# Mutating an antibody Fv against a Bacillus exonuclease domain-containing protein

The starting design was an antibody Fv modelled against an exonuclease domain-containing protein from the Bacillus cereus group. Its heavy chain (HC) lay across an acidic helix, while its light chain (LC) met a neighbouring loop.

Target sequence: MDRDQFVLLDTETIGLTLTDQIIEISVIDLNGNILLNSLVKPTINIPAEAASIHGITNAMVHDAPSWKAIYKELREVTVGKTLLIYNDEYDIGMIENTCIANKIEFKNLRILNPNVL

Starting Fv: VH: EVQLVESGGGLVQPGGSLRLSCAASGFTFSYYRIHWVRQAPGKGLEWVAYIKASDGLTDYADSVKGRFTISADTSKNTAYLQMNSLRAEDTAVYYCSRAAKDRDGGLLLLYWGQGTLVTVSS VL: DIQMTQSPSSLSASVGDRVTITCRASQAISNLLAWYQQKPGKAPKLLIYAASSLQSGVPSRFSGSGSGTDFTLTISSLQPEDFATYYCQSTGSTPTFGQGTKVEIK

Numbering is sequential along each chain; binder residues carry HC or LC, and all others are the target's. On the helix, HC R33, HC K52 and HC K101 formed salt bridges with E89, while HC T28 and HC Y32 hydrogen-bonded to E96. HC Y31 lay against I92, F106 and I111, and HC R103 reached E12 and Y90. HC L108, HC L110 and LC Y49 gathered around L18 in the target loop.

Structures and outcomes alike were computed predictions, not laboratory measurements. Each variant was built on, and compared with, the best design so far, called the template.

## HC R33M+K52D+D104P

With HC R33M+K52D+D104P, computed binding went down sharply. No reliable pose emerged, but the first two mutations removed positive charges that had paired with D88 and E89. Placing an aspartate beside those acids probably added repulsion.

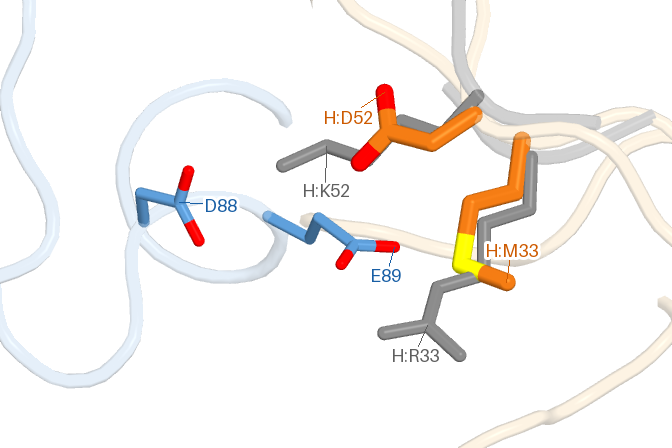
HC K52D and HC R33M overlaid on the template pose near target D88 and E89, with old side chains gray, new ones orange and target residues blue. Here and below, any dashes link polar atoms that lie close in one sampled model; the discussion ignores those that don't recur across predictions.

## HC G26I+F27W+R103K

HC G26I+F27W+R103K left computed binding about the same. In CDR-H3, lysine preserved the E12 salt bridge and Y90 packing but lost arginine's hydrogen bonds, suggesting that these were dispensable. Neither enlarged CDR-H1 residue found a firm contact.

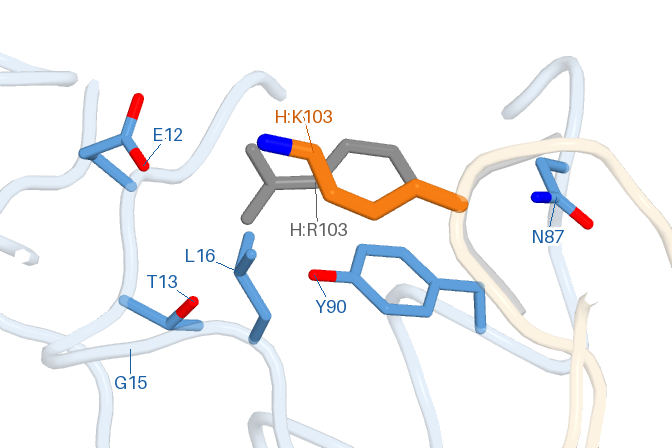
HC R103K with target E12, T13, N87 and Y90.

## HC K101E+R103Y + LC Y49A

Computed binding fell steeply for HC K101E+R103Y + LC Y49A. The complex could not be placed with confidence. Judging from the template, the mutations reversed a charge facing E89, removed the partner of E12 and stripped a ring from L18, any of which could have hurt.

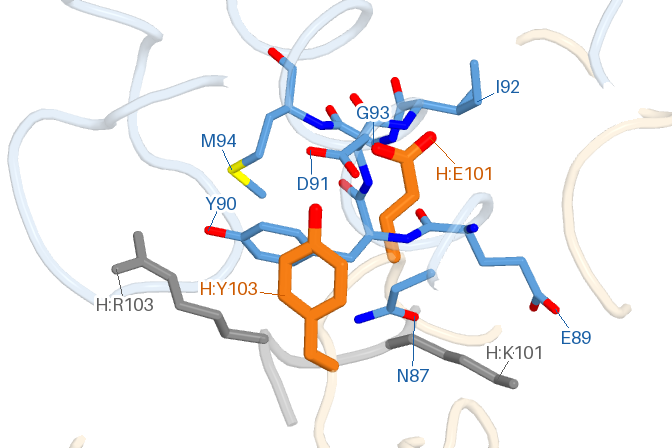
HC R103Y and HC K101E overlaid on the template pose near target N87, E89 and Y90.

## HC D55E + LC L54K

HC D55E + LC L54K made no appreciable difference to computed binding. The longer CDR-H2 acid still sat near the like charge of D88, and LC K54, like the leucine before it, only grazed T17.

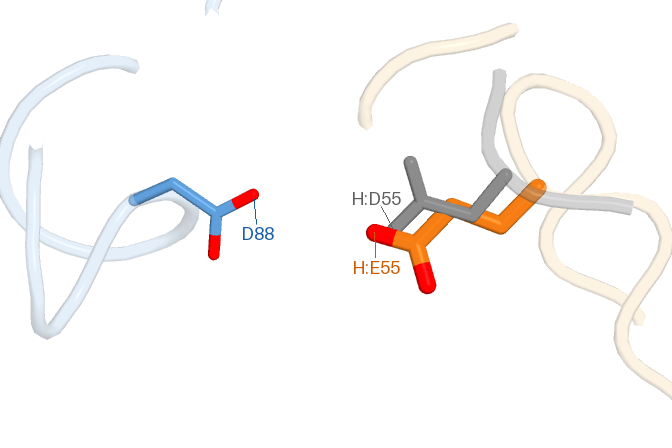
HC D55E beside target D88.

## HC R103K+G105A+Y111E

HC R103K+G105A+Y111E sent computed binding far down and gave no dependable pose. The lysine had been tolerated earlier, so suspicion fell on the other two mutations. HC G105 and HC Y111 had merely brushed N87 and T19, respectively, so contacts explained little; CDR-H3 may have changed shape.

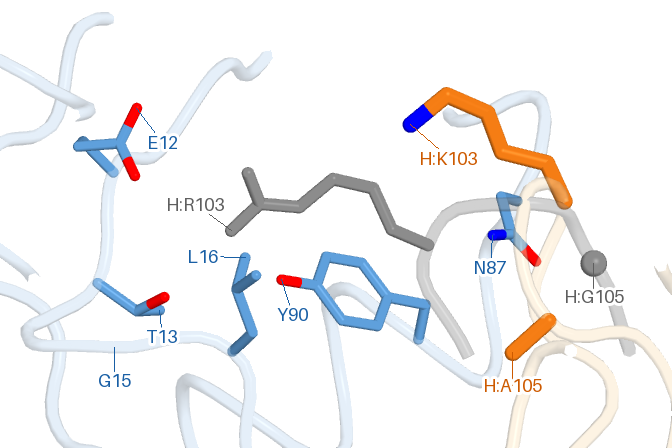
HC R103K and HC G105A overlaid on the template pose near target E12, N87 and Y90.

## HC Y31I+K101V

Computed binding went down with HC Y31I+K101V. The tyrosine had spanned I92, F106, N108 and I111 and hydrogen-bonded to the L109 backbone, whereas isoleucine reached only I92. Valine still touched E89 but could not pair with its charge. Both losses plausibly contributed.

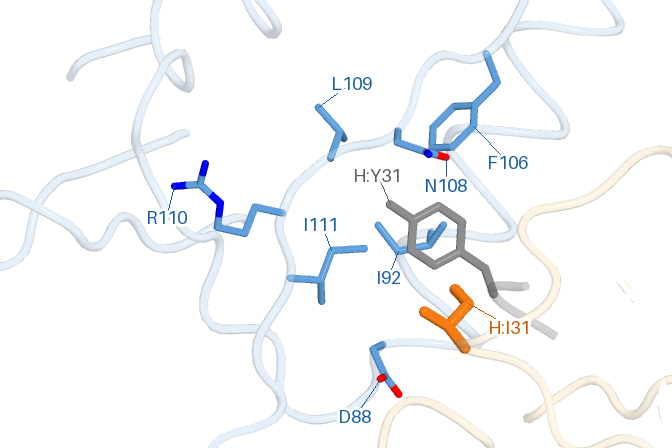
HC Y31I among target I92, F106, N108, L109 and I111.

## HC F27I+K101R

Computed binding went up with HC F27I+K101R, and this variant became the template. Isoleucine settled against E96, which phenylalanine had hardly reached, and arginine kept the E89 salt bridge. Elsewhere, HC R98 gained a salt bridge to E96, while HC K52 lost its own to E89. Closer engagement of E96 may have driven the gain, though neither mutation was tested alone.

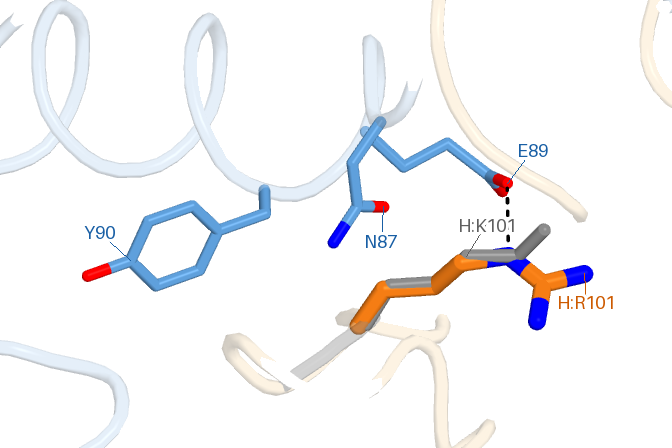
HC K101R with target N87, E89 and Y90.

## HC G26R+R33Q + LC Y49F

HC G26R+R33Q + LC Y49F raised computed binding, and all three mutations were carried forward. The framework phenylalanine gave up hydrogen bonds to the L16 and T17 backbones but lay against T17 and L18. HC R26 only skimmed the helix end, and HC Q33 lost a backbone hydrogen bond to E89.

These contacts did not explain the rise. It may have been indirect, since HC Y32 gained contacts with the helix and HC D55 no longer sat close to D88.

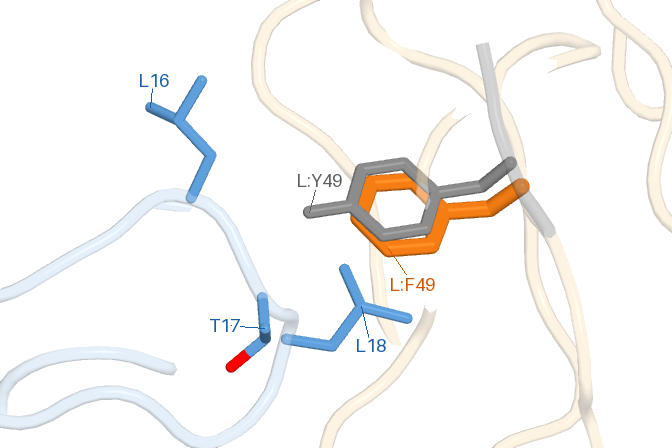
LC Y49F beside target L16, T17 and L18.

## HC S30T+Y32R+R101E

For HC S30T+Y32R+R101E, computed binding dropped a long way. Threonine gained packing on N108, and HC R32 traded the tyrosine's broad helix contact for a salt bridge to E96. HC E101 now faced E89 with a like charge, a probable source of repulsion, and HC K52 lost its bridge to D88.

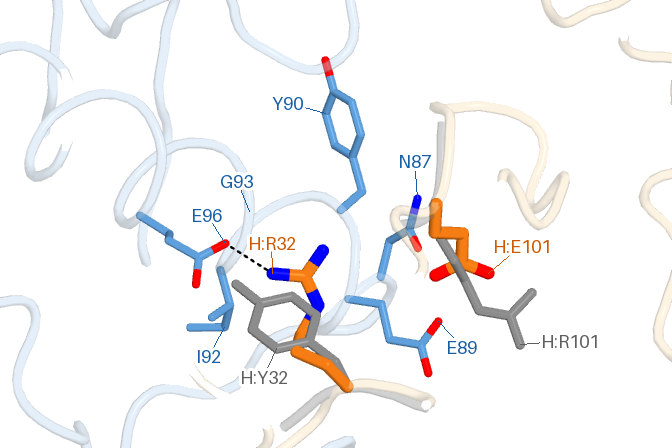
HC Y32R and HC R101E with target E89, I92, G93 and E96.

## HC T28F+R101K

HC T28F+R101K lowered computed binding. Phenylalanine rested on F106 and N108, but the backbone hydrogen bond from HC T28 to E96 was gone. Lysine kept the E89 salt bridge, so the cost may have come from that missing hydrogen bond or from a subtler advantage of arginine.

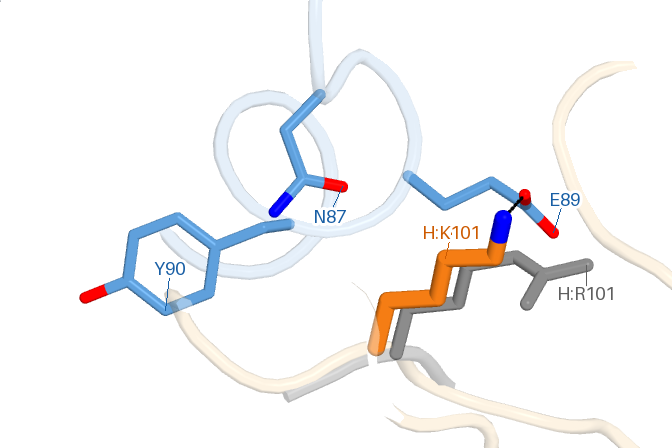
HC R101K near target N87, E89 and Y90.

## HC S30D+R101Q

With HC S30D+R101Q, computed binding went down. Aspartate gained a hydrogen bond to N108, while glutamine stayed against E89 without a salt bridge. HC K52 also let go of D88. The new hydrogen bond apparently could not make up for weaker charge pairing.

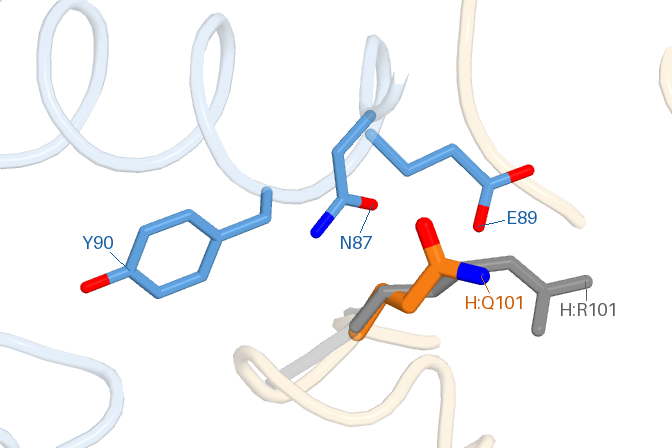
HC R101Q near target N87, E89 and Y90.

## HC R98D + LC S56R

Computed binding went down heavily with HC R98D + LC S56R. The new CDR-L2 arginine kept the T17 contact and added a hydrogen bond to T19 and a salt bridge to D20. However, E96 lost its bridge to HC R98 and its contacts with HC I27 and HC T28. That disruption probably outweighed the gains, even though HC R26 moved in to pair with E96.

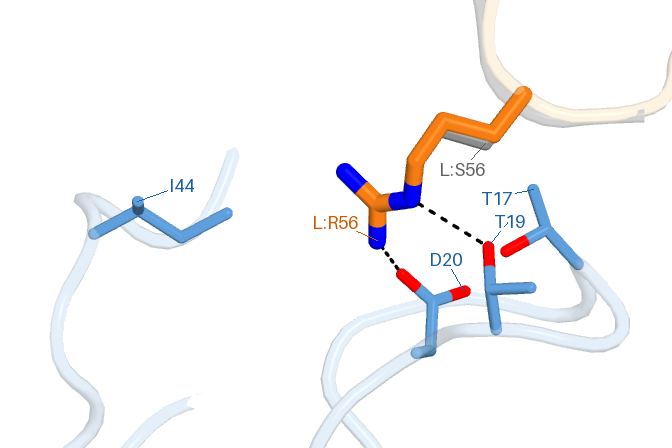
LC S56R with target T17, T19 and D20.

## HC Y31W+K52N + LC F49I

HC Y31W+K52N + LC F49I brought computed binding down. Tryptophan covered the hydrophobic patch but lacked tyrosine's hydrogen bond to the L109 backbone. Asparagine lost hold of D88 and E89, and isoleucine kept L18 but not T17. With three sites altered, the blame could not be apportioned.

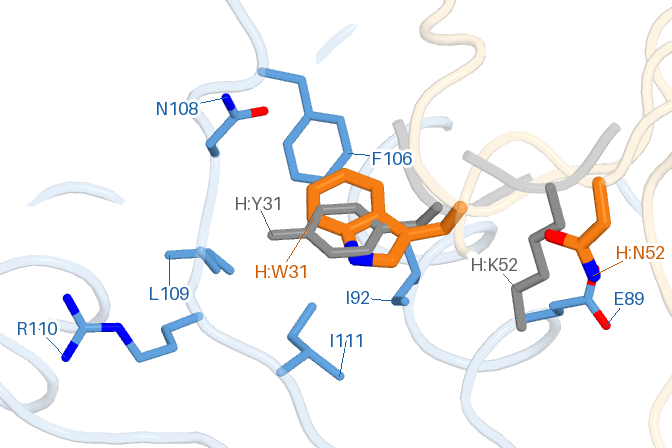
HC Y31W and HC K52N with target E89, I92, F106, L109 and I111.

## HC Y32L + LC L54E

With HC Y32L + LC L54E, computed binding went up, making this the new template. Leucine gave up tyrosine's hydrogen bonds to G93 and E96 and nestled against E89 and I92, while LC E54 stayed marginal beside T17. New hydrogen bonds joined HC T28 to N108, HC Y31 to the I111 backbone and HC Q33 to E89. The smaller side chain may have let CDR-H1 seat better, although the two mutations were not separated.

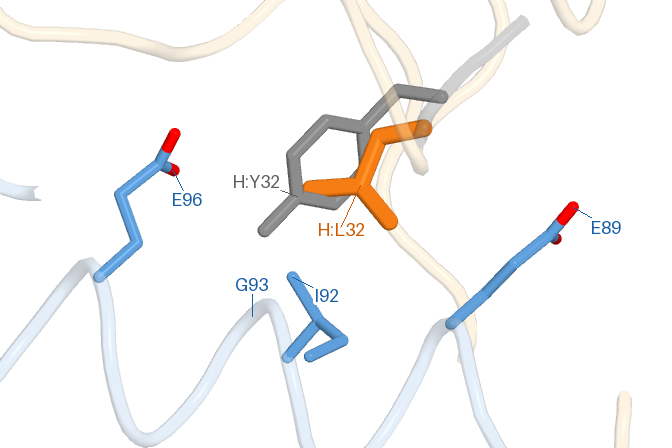
HC Y32L against target E89, I92, G93 and E96.

## HC R98K+L108Y + LC Q55I

HC R98K+L108Y + LC Q55I produced a large fall in computed binding. Lysine retained the E96 salt bridge and tyrosine still met L18, but isoleucine could not replace the hydrogen bonds from LC Q55 to T19 and the L18 backbone. HC L110 and LC S56 also lost their packing there, pointing to a loosened grip on the target loop.

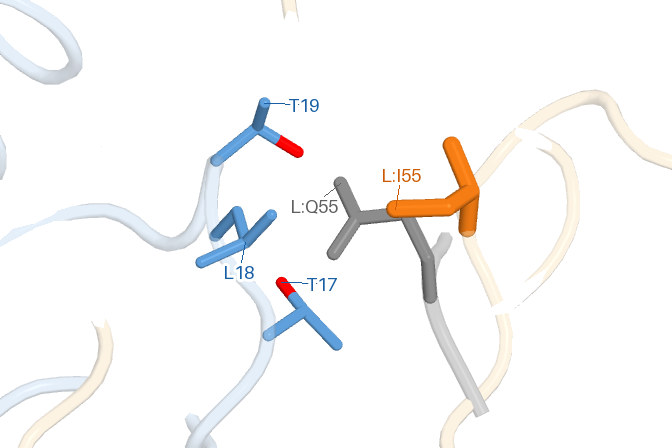
LC Q55I beside target T17, L18 and T19.

## HC I27V+R98L

Computed binding went far down for HC I27V+R98L, and no trustworthy pose remained. Both original residues had contacted E96. Leucine could not form the salt bridge, which seemed the likelier cause, though the shorter valine may also have cost packing.

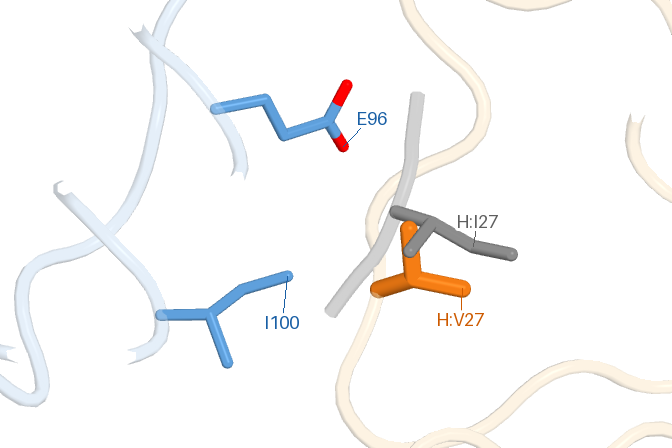
HC I27V near target E96 and I100.

## HC L32I+L108I

After HC L32I+L108I, computed binding held roughly steady, and the template was kept. Each isoleucine reproduced its leucine's packing, HC I32 on E89 and I92 and HC I108 on L18. Nearby hydrogen bonds were both gained and lost.

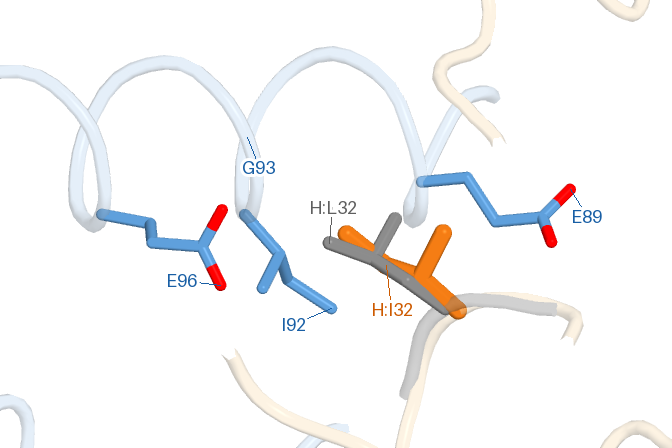
HC L32I against target E89, I92, G93 and E96.

## The best design and what the predictions favored

The best design carried HC G26R+F27I+Y32L+R33Q+K101R + LC Y49F+L54E. Its computed binding stood far above that of the starting Fv, and its interface was confidently predicted.

Final Fv: VH: EVQLVESGGGLVQPGGSLRLSCAASRITFSYLQIHWVRQAPGKGLEWVAYIKASDGLTDYADSVKGRFTISADTSKNTAYLQMNSLRAEDTAVYYCSRAARDRDGGLLLLYWGQGTLVTVSS VL: DIQMTQSPSSLSASVGDRVTITCRASQAISNLLAWYQQKPGKAPKLLIFAASSEQSGVPSRFSGSGSGTDFTLTISSLQPEDFATYYCQSTGSTPTFGQGTKVEIK

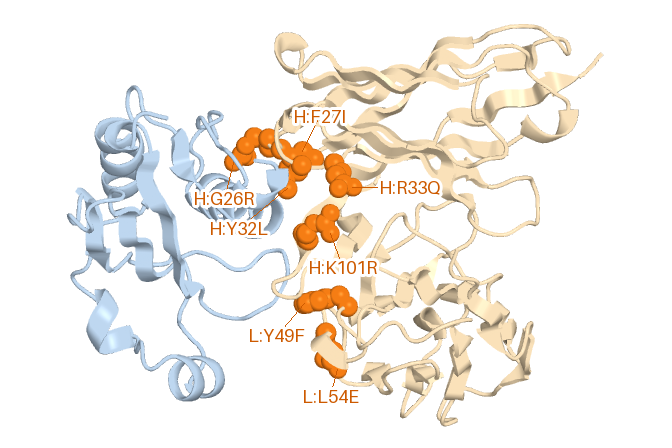
The whole final complex, with the target pale blue, the binder pale orange and side chains that differ from the start as orange spheres.

Because mutations always came in groups, the preferences at single positions remained inferences. Along the acidic helix, the predictions favored well-placed positive charges: HC K52 at D88 and E89, HC R101 at E89 and HC R98 at E96. Every variant that neutralized or reversed one of these lost computed binding. Not every charge was needed, since HC position 33 accepted glutamine. Beside Y90, HC position 103 could take arginine or lysine.

In CDR-H1, the predictions favored HC Y31, which combined hydrophobic packing with hydrogen bonds to the target backbone, along with HC T28 and aliphatic side chains at HC positions 27 and 32. Around target L18, they favored aliphatic residues at HC positions 108 and 110, an aromatic ring at LC position 49 and the hydrogen-bonding amide of LC Q55.

The changes to avoid, on this evidence, were acids at HC positions 52, 98 and 101, replacement of HC Y31, and trading the established contacts on E89, E96 or L18 for new ones at the rim.